A binder for this site on the tail fiber assembly protein of Enterobacteriaceae faces a mixed chemical problem. Aromatic and aliphatic side chains lie among charged groups and exposed loop backbone, so it has to cover nonpolar surface without depriving the polar groups of partners. All structures and binding effects described here are computed, and none has been measured.

The target sequence is: MVNIKNFTPGNPKTPEQLELANKHRVLFLFSEDGQEWYEAQKQFAADTIKFSYDSDGVIRSISRDVSALWPVNMSVAEVADTTANREWISAAAGGLMVRTL

The starting design, an 87-residue helical minibinder, is: NRRRRSRRLERFLDSLGNPEERLEALEDLAEEAAELYESGVLTKSQMISSFIGVAQEAAEIQARRGGDENAPEVAERLSRQFIRRFQ

Structure prediction before any mutation:
């Protein structure tokens, strides 16, 4: 069960990251333990529910597709896609899936 | 192409007070990012961040022009609309 803490904006570091930033204006986030967001996405399972949450623990976005999240100043976690977990997440997030956030 | 990107960004800034031109400029920016995703150059996540970066840069330029205090809010709303298109 993946839980990666506190992604924040950061500068590209590798030649590949610099190319993406310079050619295509791709932005980068780094977790507090130094993981880069696009690479970190590979740790998440395909069939889980992913969500971002802020420093107060409030869930701000939910998706089964981790690539749809942009977790600026947020943590990202996953849970198994079960009825109990769907109900828990819906209650915590007020029952809405906010795909644009 | 810096010149094409500058012209699209300038058009976006000029369109903030003109709804029709603003929508056209947004569609151009969105299509450019989408083409990079569809051609395999960018992942979906990278496509999303690329559009957000351009919209944020446009908002910063407009704020420096001394008047469009709504530019950051517009850029945020357009970014949310763009993300929804691919979700």
């Amino acid at each position: 069960m993946v839980n990666i803490k506190n992604f924040t904006p950061g500068n590209p570091k590798t030649p590949e990251q610099l190319e993406l930033a310079n050619k295509h204006r791709v932005l980068f986030l780094f977790s507090e333990d130094g993981q880069e967001w696009y690479e970190a996405q590979k740790q998440f399972a395909a069939d889980t529910i992913k969500f971002s949450y802020d420093s107060d623990g409030v869930i701000r976005s939910i998706s089964r597709d981790v690539s749809a999240l942009w977790p600026v100043n947020m943590s990202v976690a996953e849970v198994a896609d079960t009825t109990a977990n769907r109900e828990w997440i819906s209650a915590a997030a007020g029952g809405l899936m906010v795909r644009t956030l | 192409n810096r010149r094409r990107r500058s012209r699209r960004l300038e058009r976006f800034l000029d369109s903030l007070g003109n709804p029709e031109e603003r929508l056209e400029a947004l569609e151009d920016l969105a299509e450019e990012a989408a083409e990079l995703y569809e051609s395999g150059v960018l992942t979906k996540s990278q496509m999303i961040s690329s559009f957000i970066g351009v919209a944020q840069e446009a908002a910063e330029i407009q704020a420096r022009r001394g008047g469009d205090e709504n530019a950051p809010e517009v850029a945020e709303r357009l970014s949310r609309q763009f993300i929804r298109r691919f979700q």

Each variant is built on the working design, the best so far, and compared with it. Replacements are always in the binder.

The first variant changes Ile52 to Tyr in helix 3, where the isoleucine packs against the target's Trp70. It is predicted to bind worse, and the starting design is kept. No reliable placement on the target emerges, so contacts cannot explain the result. The larger ring may be hard to accommodate in this version of the binder.

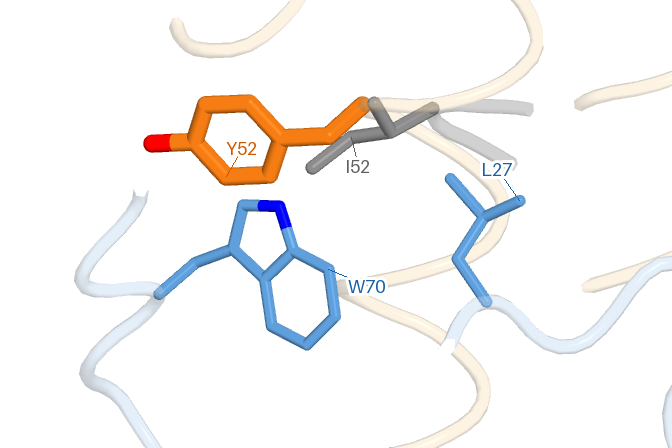
Ile52 to Tyr near target Leu27 and Trp70, with the old side chain in gray, the new one in orange and target residues in blue. Dashes in these pictures mark polar contacts in a single prediction; a bond that most other predictions lack is treated as absent in the text.

Ser45 to His alters a helix 3 residue that lies against target Tyr38 and Ser67 and hydrogen-bonds to Gln41. Predicted affinity falls sharply, and the replacement is dropped. The complex is no longer modelled with confidence. A likely reason is that serine makes its hydrogen bond in a space too tight for an imidazole ring.

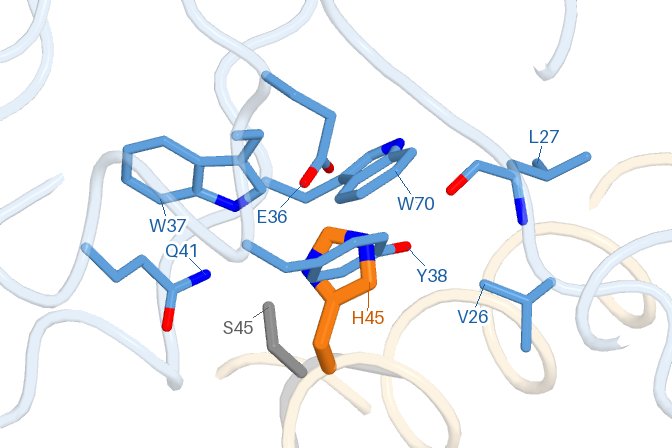
Ser45 to His, overlaid on the working design's pose, with target Trp37, Tyr38 and Gln41.

Lys44 to Met and Ser50 to Leu come together in helix 3. The lysine forms a salt bridge with target Asp65, and the serine hydrogen-bonds to the backbone of His24. By the score this variant is far inferior, and it is set aside. Its binding mode is uncertain. Neither new side chain can reproduce the polar contact it displaces, so either loss could be responsible.

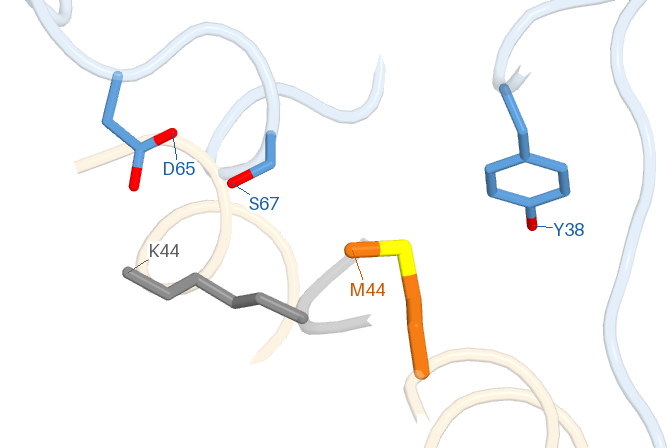
Lys44 to Met, superposed on the working design's pose, near target Asp65 and Ser67.

Another variant pairs Arg5 to Gln with Ile52 to Phe. Arg5, in helix 1, donates a hydrogen bond to the backbone of target Lys23, while Ile52 rests on Trp70. The pair is predicted to bind much worse and is not retained. With no dependable structure, the cause is open: glutamine lacks arginine's reach and charge, and phenylalanine may pose the same difficulty as the earlier tyrosine.

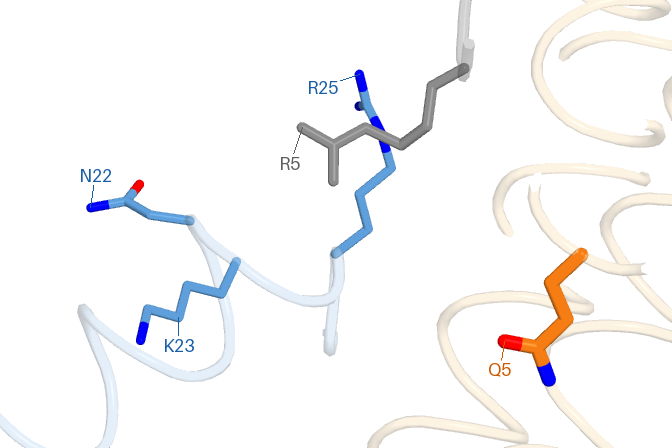
Arg5 to Gln, placed on the working design's pose, with target Asn22, Lys23 and Arg25.

Ile48 to Pro concerns a helix 3 residue that only grazes target Ser67 and Ala68. A large fall in predicted affinity follows, and Ile48 stays. The variant finds no well-defined position on the target. Proline has no backbone NH for helical hydrogen bonding, so it probably distorts the helix that carries most of the interface.

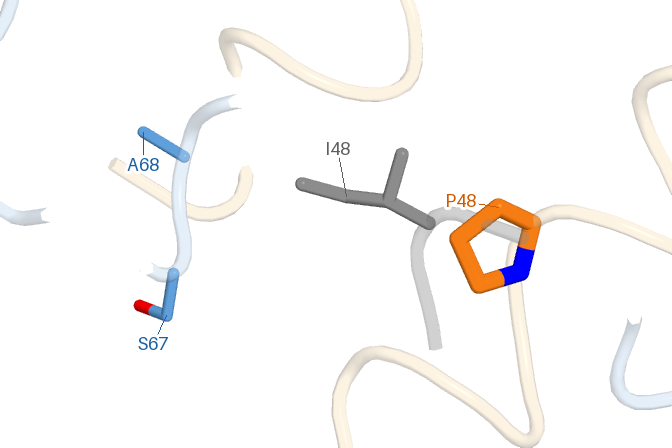
Ile48 to Pro, overlaid on the working design's pose, beside target Ser67 and Ala68.

Gln46 to Ile, Ser49 to Val and Glu57 to Asp all lie along helix 3. Gln46 packs against target Leu20, Val26 and Tyr38. Ser49 hydrogen-bonds to Tyr38 and the Leu27 backbone and touches Leu27 and Trp70, and Glu57 forms a salt bridge with Arg25. The combination is far inferior by the score and is discarded. No trustworthy complex results. Branched side chains may crowd this closely fitted face, or the shorter acid may fall short of Arg25.

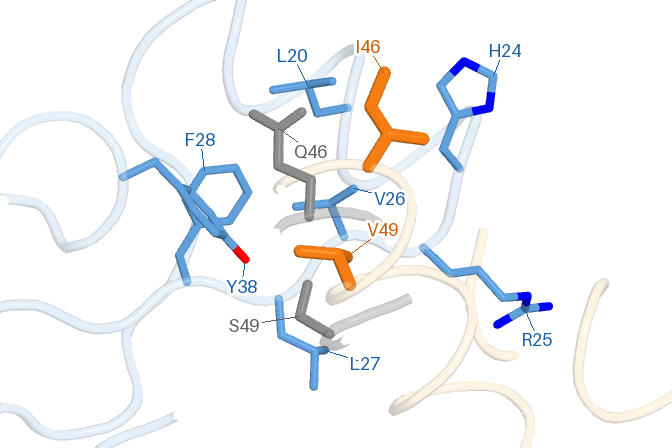
Gln46 to Ile and Ser49 to Val, set on the working design's pose, with target Leu20, Val26, Leu27 and Tyr38.

Ser45 to Leu is combined with Ile83 to Leu. The serine sits among target Tyr38, Gln41 and Ser67, whereas Ile83, in helix 4, just brushes Ala68. Predicted affinity drops steeply, leaving the working design unchanged. The docking is unresolved. Given the histidine result, extra bulk at position 45 is the likelier cause, although position 83 may contribute.

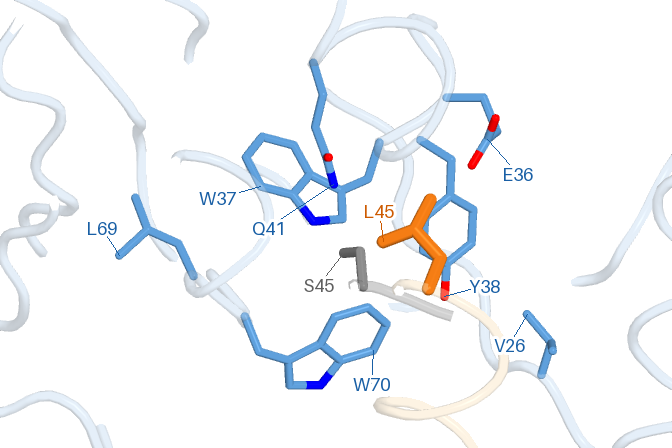
Ser45 to Leu, superposed on the working design's pose, near target Trp37, Tyr38 and Gln41.

Arg22 to Phe changes a helix 2 residue that has no persistent contact with the target. This variant is predicted to bind far better and becomes the working design. Phe22 makes no lasting contact either, but binder Ile48 now packs against target Ala68, and binder Val54 against Arg25. The effect appears indirect. Phenylalanine may improve packing within the binder and so settle helix 3, though the interface contacts do not establish this.

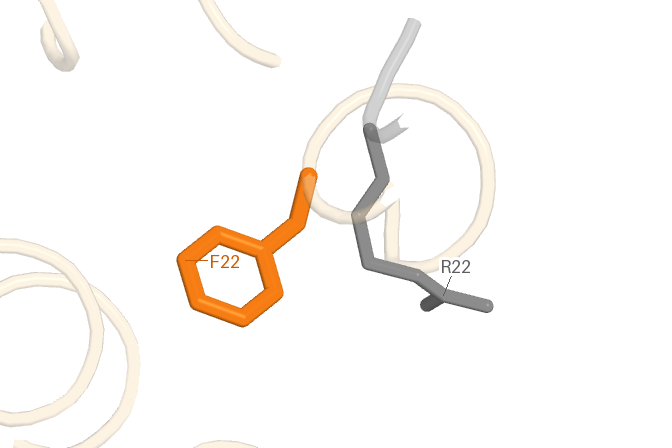
Arg22 to Phe, with the earlier binder laid onto the new pose and no target residue near enough to be drawn.

Ile52 to Tyr is now tried with Glu69 to Pro and Ile83 to Gln. Ile52 lies on target Trp70, Glu69 is in a binder loop with no stable target contact, and Ile83 lightly touches Ala68. The variant is superior by the score, and all three replacements are carried forward. Tyr52 packs against Trp70, while Pro69 remains out of contact. Gln83 hydrogen-bonds to the Ala68 backbone, and binder Gln87 gains a bond to the backbone of target Ile62. These polar links may help secure helix 4, but no single replacement can take the credit. Tyr52 alone scored worse in the starting design, so its effect may depend on the rest of the binder.

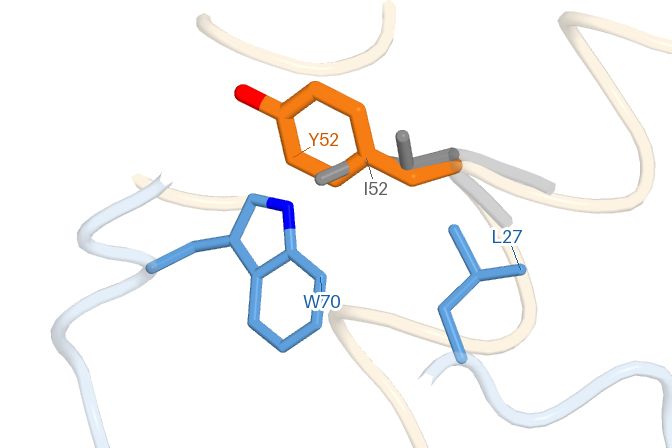
Ile52 to Tyr beside target Leu27 and Trp70.

Ser49 to Gly removes a side chain that hydrogen-bonds to target Tyr38 and the Leu27 backbone and packs against Leu27 and Trp70. Predicted affinity is essentially unchanged, and the working design stands. Gly49 bonds to Leu27 backbone to backbone, and binder Ser50 gains packing on Val26. Lost in exchange are the hydrogen bonds from binder Ser45 to Trp37 and from Gln87 to Ile62, and the packing of Gln46 on Val26. The serine hydroxyl seems dispensable, perhaps because glycine allows a close backbone approach.

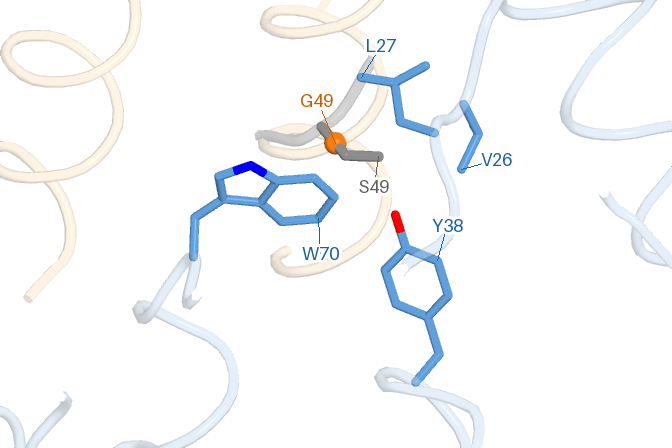
Ser49 to Gly with target Val26, Leu27, Tyr38 and Trp70.

Ser49 to Gly is next joined by Gly53 to Asp, one helical turn along. Ser49 has the contacts just described, and Gly53 is only marginally in touch with target Arg25 and Leu27. The pair is predicted to bind better, and both enter the working design. Asp53 packs against those two residues and forms a salt bridge with Arg25, while Gly49 keeps only faint contacts. Binder Tyr52 extends its packing to Leu27 and Val72, and Ser50 shifts its hydrogen bond from the His24 backbone to that of Arg25. Binder Leu36 loses His24, and Gln46 loses Leu20. Since Gly49 alone made little difference, the gain probably comes from Asp53 giving Arg25 a second acidic partner alongside Glu57, though Asp53 is untested without Gly49.

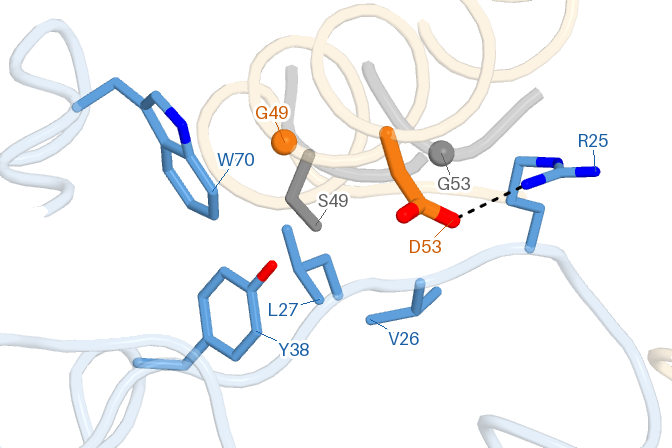
Ser49 to Gly and Gly53 to Asp near target Arg25, Leu27, Tyr38 and Trp70.

Arg5 to Ile accompanies Val54 to Leu. Arg5 now hydrogen-bonds to the backbone of target Ala21, Asn22 and Lys23 and packs on His24, and Val54 lies against Arg25. Predicted affinity falls a long way, and neither replacement is kept. Ile5 merely skims Arg25, while Leu54 still packs on it. Binder Gln87 gains contact with Ser63, but Tyr52 loses Leu27, and Arg80 and Gln83 lose their bonds to the Trp70 and Ala68 backbone. Arginine suits the exposed carbonyls at the end of a target helix, and isoleucine offers them no donor. That is a plausible cause, but Leu54 may share it.

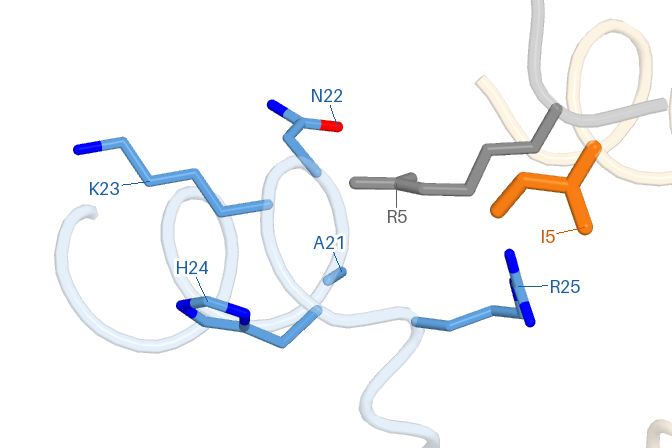
Arg5 to Ile beside the target stretch from Ala21 to Arg25.

Ser45 to Val and Ser50 to Trp replace two serines. The first hydrogen-bonds to target Trp37 and Gln41 and packs on Tyr38 and Ser67, and the second bonds to the Arg25 backbone. The score places this variant far below the working design, which is retained. The model cannot position it convincingly. Both hydroxyls give way to larger groups, so crowding and lost hydrogen bonds are both possible.

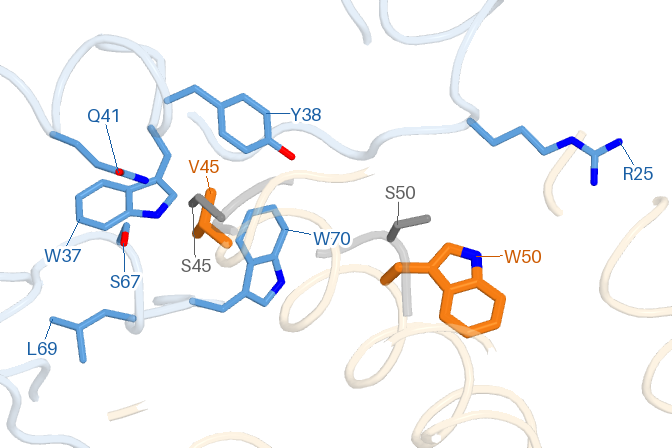
Ser45 to Val and Ser50 to Trp with target Arg25, Trp37, Tyr38 and Gln41.

Gln46 to Val is paired with Gly49 to Met. Gln46 rests against target Tyr38, and Gly49 lies just within reach of Leu27, Tyr38 and Trp70. Binding is predicted to be much worse, so the pair is dropped. No clear binding geometry remains. Methionine may need room that serine and glycine do not, although Val46 cannot be excluded as the cause.

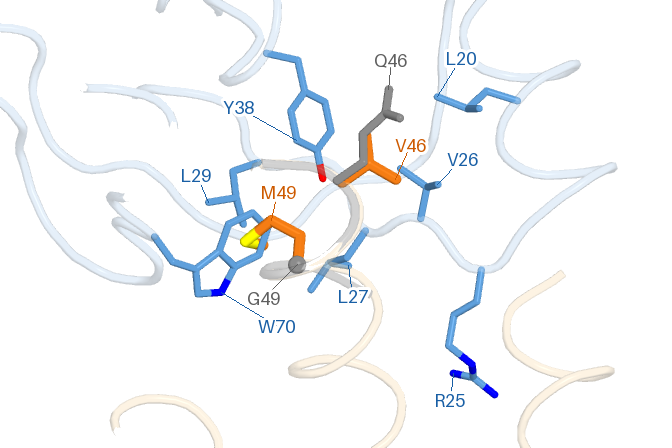
Gln46 to Val and Gly49 to Met, overlaid on the working design's pose, with target Leu27, Tyr38 and Trp70.

Asn1 to Glu and Leu42 to Asn affect the N-terminus, which barely reaches target Asn22, and a loop residue that packs against His24. The variant is much inferior by the score and goes no further. Its modelled complex is unreliable. Asparagine would give His24 less nonpolar cover, and an acid may be unwelcome near the helix-end carbonyls, but these effects are not separated.

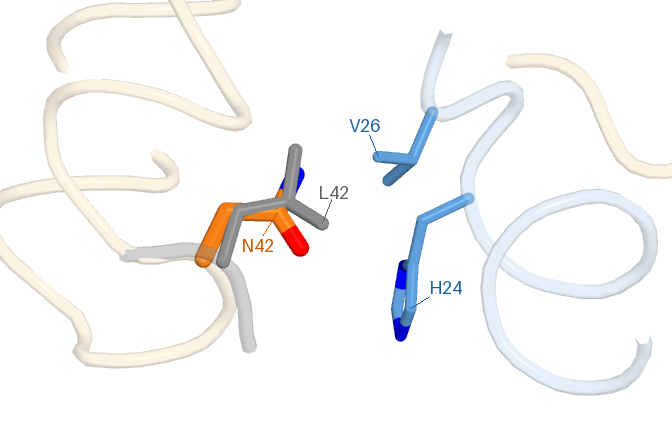
Leu42 to Asn near target His24 and Val26.

Arg5 to Val, Lys44 to Thr and Gln83 to Leu span three helices. Arg5 bonds to the target backbone from Ala21 to Lys23, Lys44 pairs with Asp65 and packs on Ala68, and Gln83 hydrogen-bonds to Ser61 and the Ala68 backbone. Predicted affinity declines greatly, and all three are rejected. No credible arrangement is found, possibly because three separate polar anchors are removed at once.

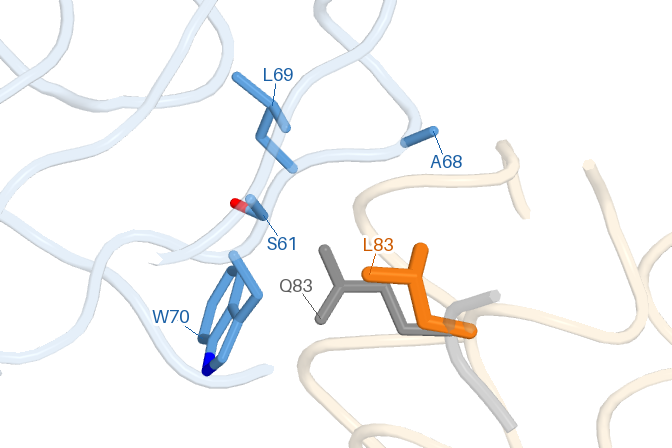
Gln83 to Leu with target Ser61, Ala68 and Trp70.

Tyr52 to Lys is made with Val54 to Leu. The tyrosine covers target Leu27, Trp70 and Val72, and the valine packs on Arg25. This design is predicted to bind far worse and is not adopted. Its position on the target is poorly determined. A charged, flexible lysine is probably a poor match for that nonpolar patch, though Leu54 again complicates the reading.

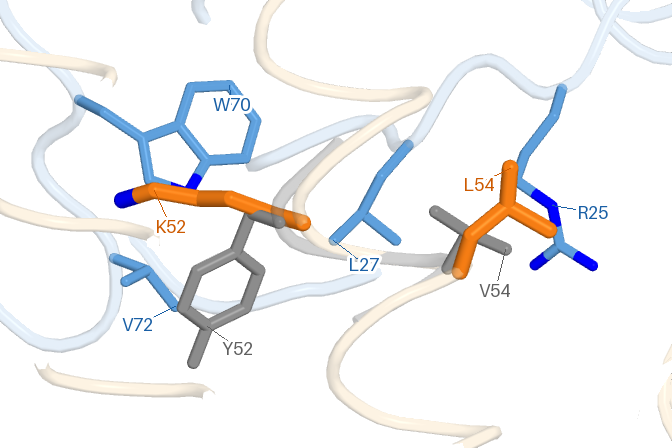
Tyr52 to Lys and Val54 to Leu, placed on the working design's pose, with target Arg25, Leu27, Trp70 and Val72.

Lys44 to Gln, Val54 to Leu and Gln83 to Met are tested together. Lys44 holds the salt bridge to target Asp65, Val54 touches Arg25, and Gln83 bonds to Ser61 and Ala68. By the score the result is far inferior, and the working design remains. Gln44 hydrogen-bonds to Asp65 and Ser67, Leu54 packs on Arg25, and Met83 packs on Trp70. Binder Gln46 and Ser50 recover their contacts with Leu20 and His24, but Arg80 and Gln87 lose hydrogen bonds to Trp70 and Ser61. The new contacts apparently do not repay the lost charge pair and the polar links from helix 4, and Leu54 may carry its own cost.

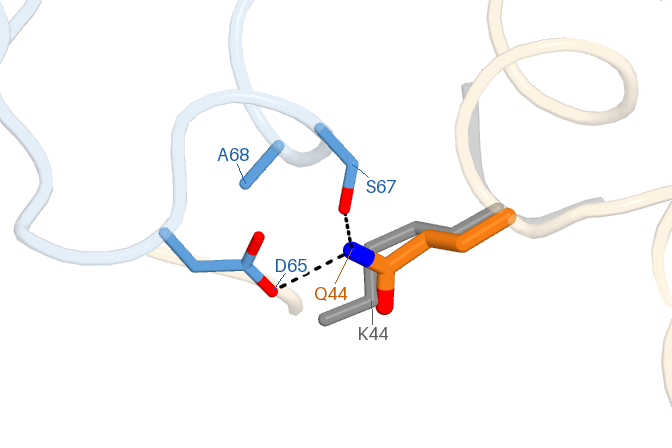
Lys44 to Gln beside target Asp65, Ser67 and Ala68.

Gly49 to Arg comes with Glu57 to Asp. The glycine sits lightly against target Leu27, Tyr38 and Trp70, and the glutamate pairs with Arg25. Predicted affinity falls heavily, and both are discarded. The complex cannot be modelled with assurance. Arginine probably overfills position 49, in keeping with the valine and methionine variants, but the shortened acid may also matter.

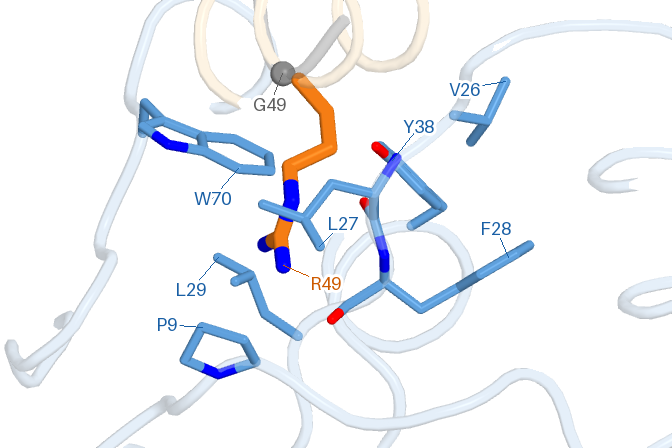
Gly49 to Arg, superposed on the working design's pose, near target Leu27, Tyr38 and Trp70.

The best design overall carries Arg22 to Phe, Ser49 to Gly, Ile52 to Tyr, Gly53 to Asp, Glu69 to Pro and Ile83 to Gln. It is predicted to bind far better than the starting design, and its interface is modelled with confidence.

Its sequence is: NRRRRSRRLERFLDSLGNPEEFLEALEDLAEEAAELYESGVLTKSQMIGSFYDVAQEAAEIQARRGGDPNAPEVAERLSRQFQRRFQ

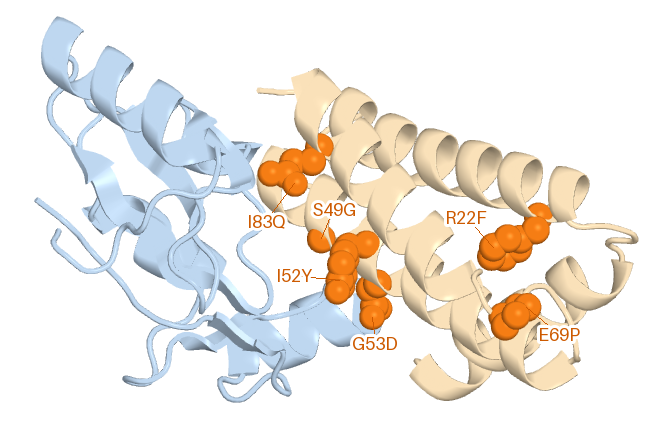
The final complex, with the target in pale blue, the binder in pale orange and side chains that differ from the start as orange spheres.

Against this target, the predictions favor an intact helix 3 with small residues where it approaches most closely: serine at 45 and 50, and glycine or serine at 49. Nonpolar contact comes from binder Ile48 and Tyr52 around target Trp70, Gln46 on Tyr38, and Val41 and Leu42 on His24. Charges are complementary, with binder Asp53 and Glu57 facing target Arg25, and Lys44 facing Asp65. At the edges, the favored design offers hydrogen-bonding side chains: Arg5 for the target backbone from Ala21 to Lys23, and Arg80, Gln83 and Gln87 for Ser61 and the backbone of Ala68 and Trp70. Phenylalanine at binder position 22 is strongly favored despite having no steady target contact.

The predictions most clearly disfavor proline at 48 and histidine at 45. With less certainty, because the replacements came in combinations, they also disfavor other large side chains at 45, 49 and 50, lysine at 52, leucine at 54, a shorter acid at 57, and giving up the charge or hydrogen bonds of Arg5, Lys44 and Gln83.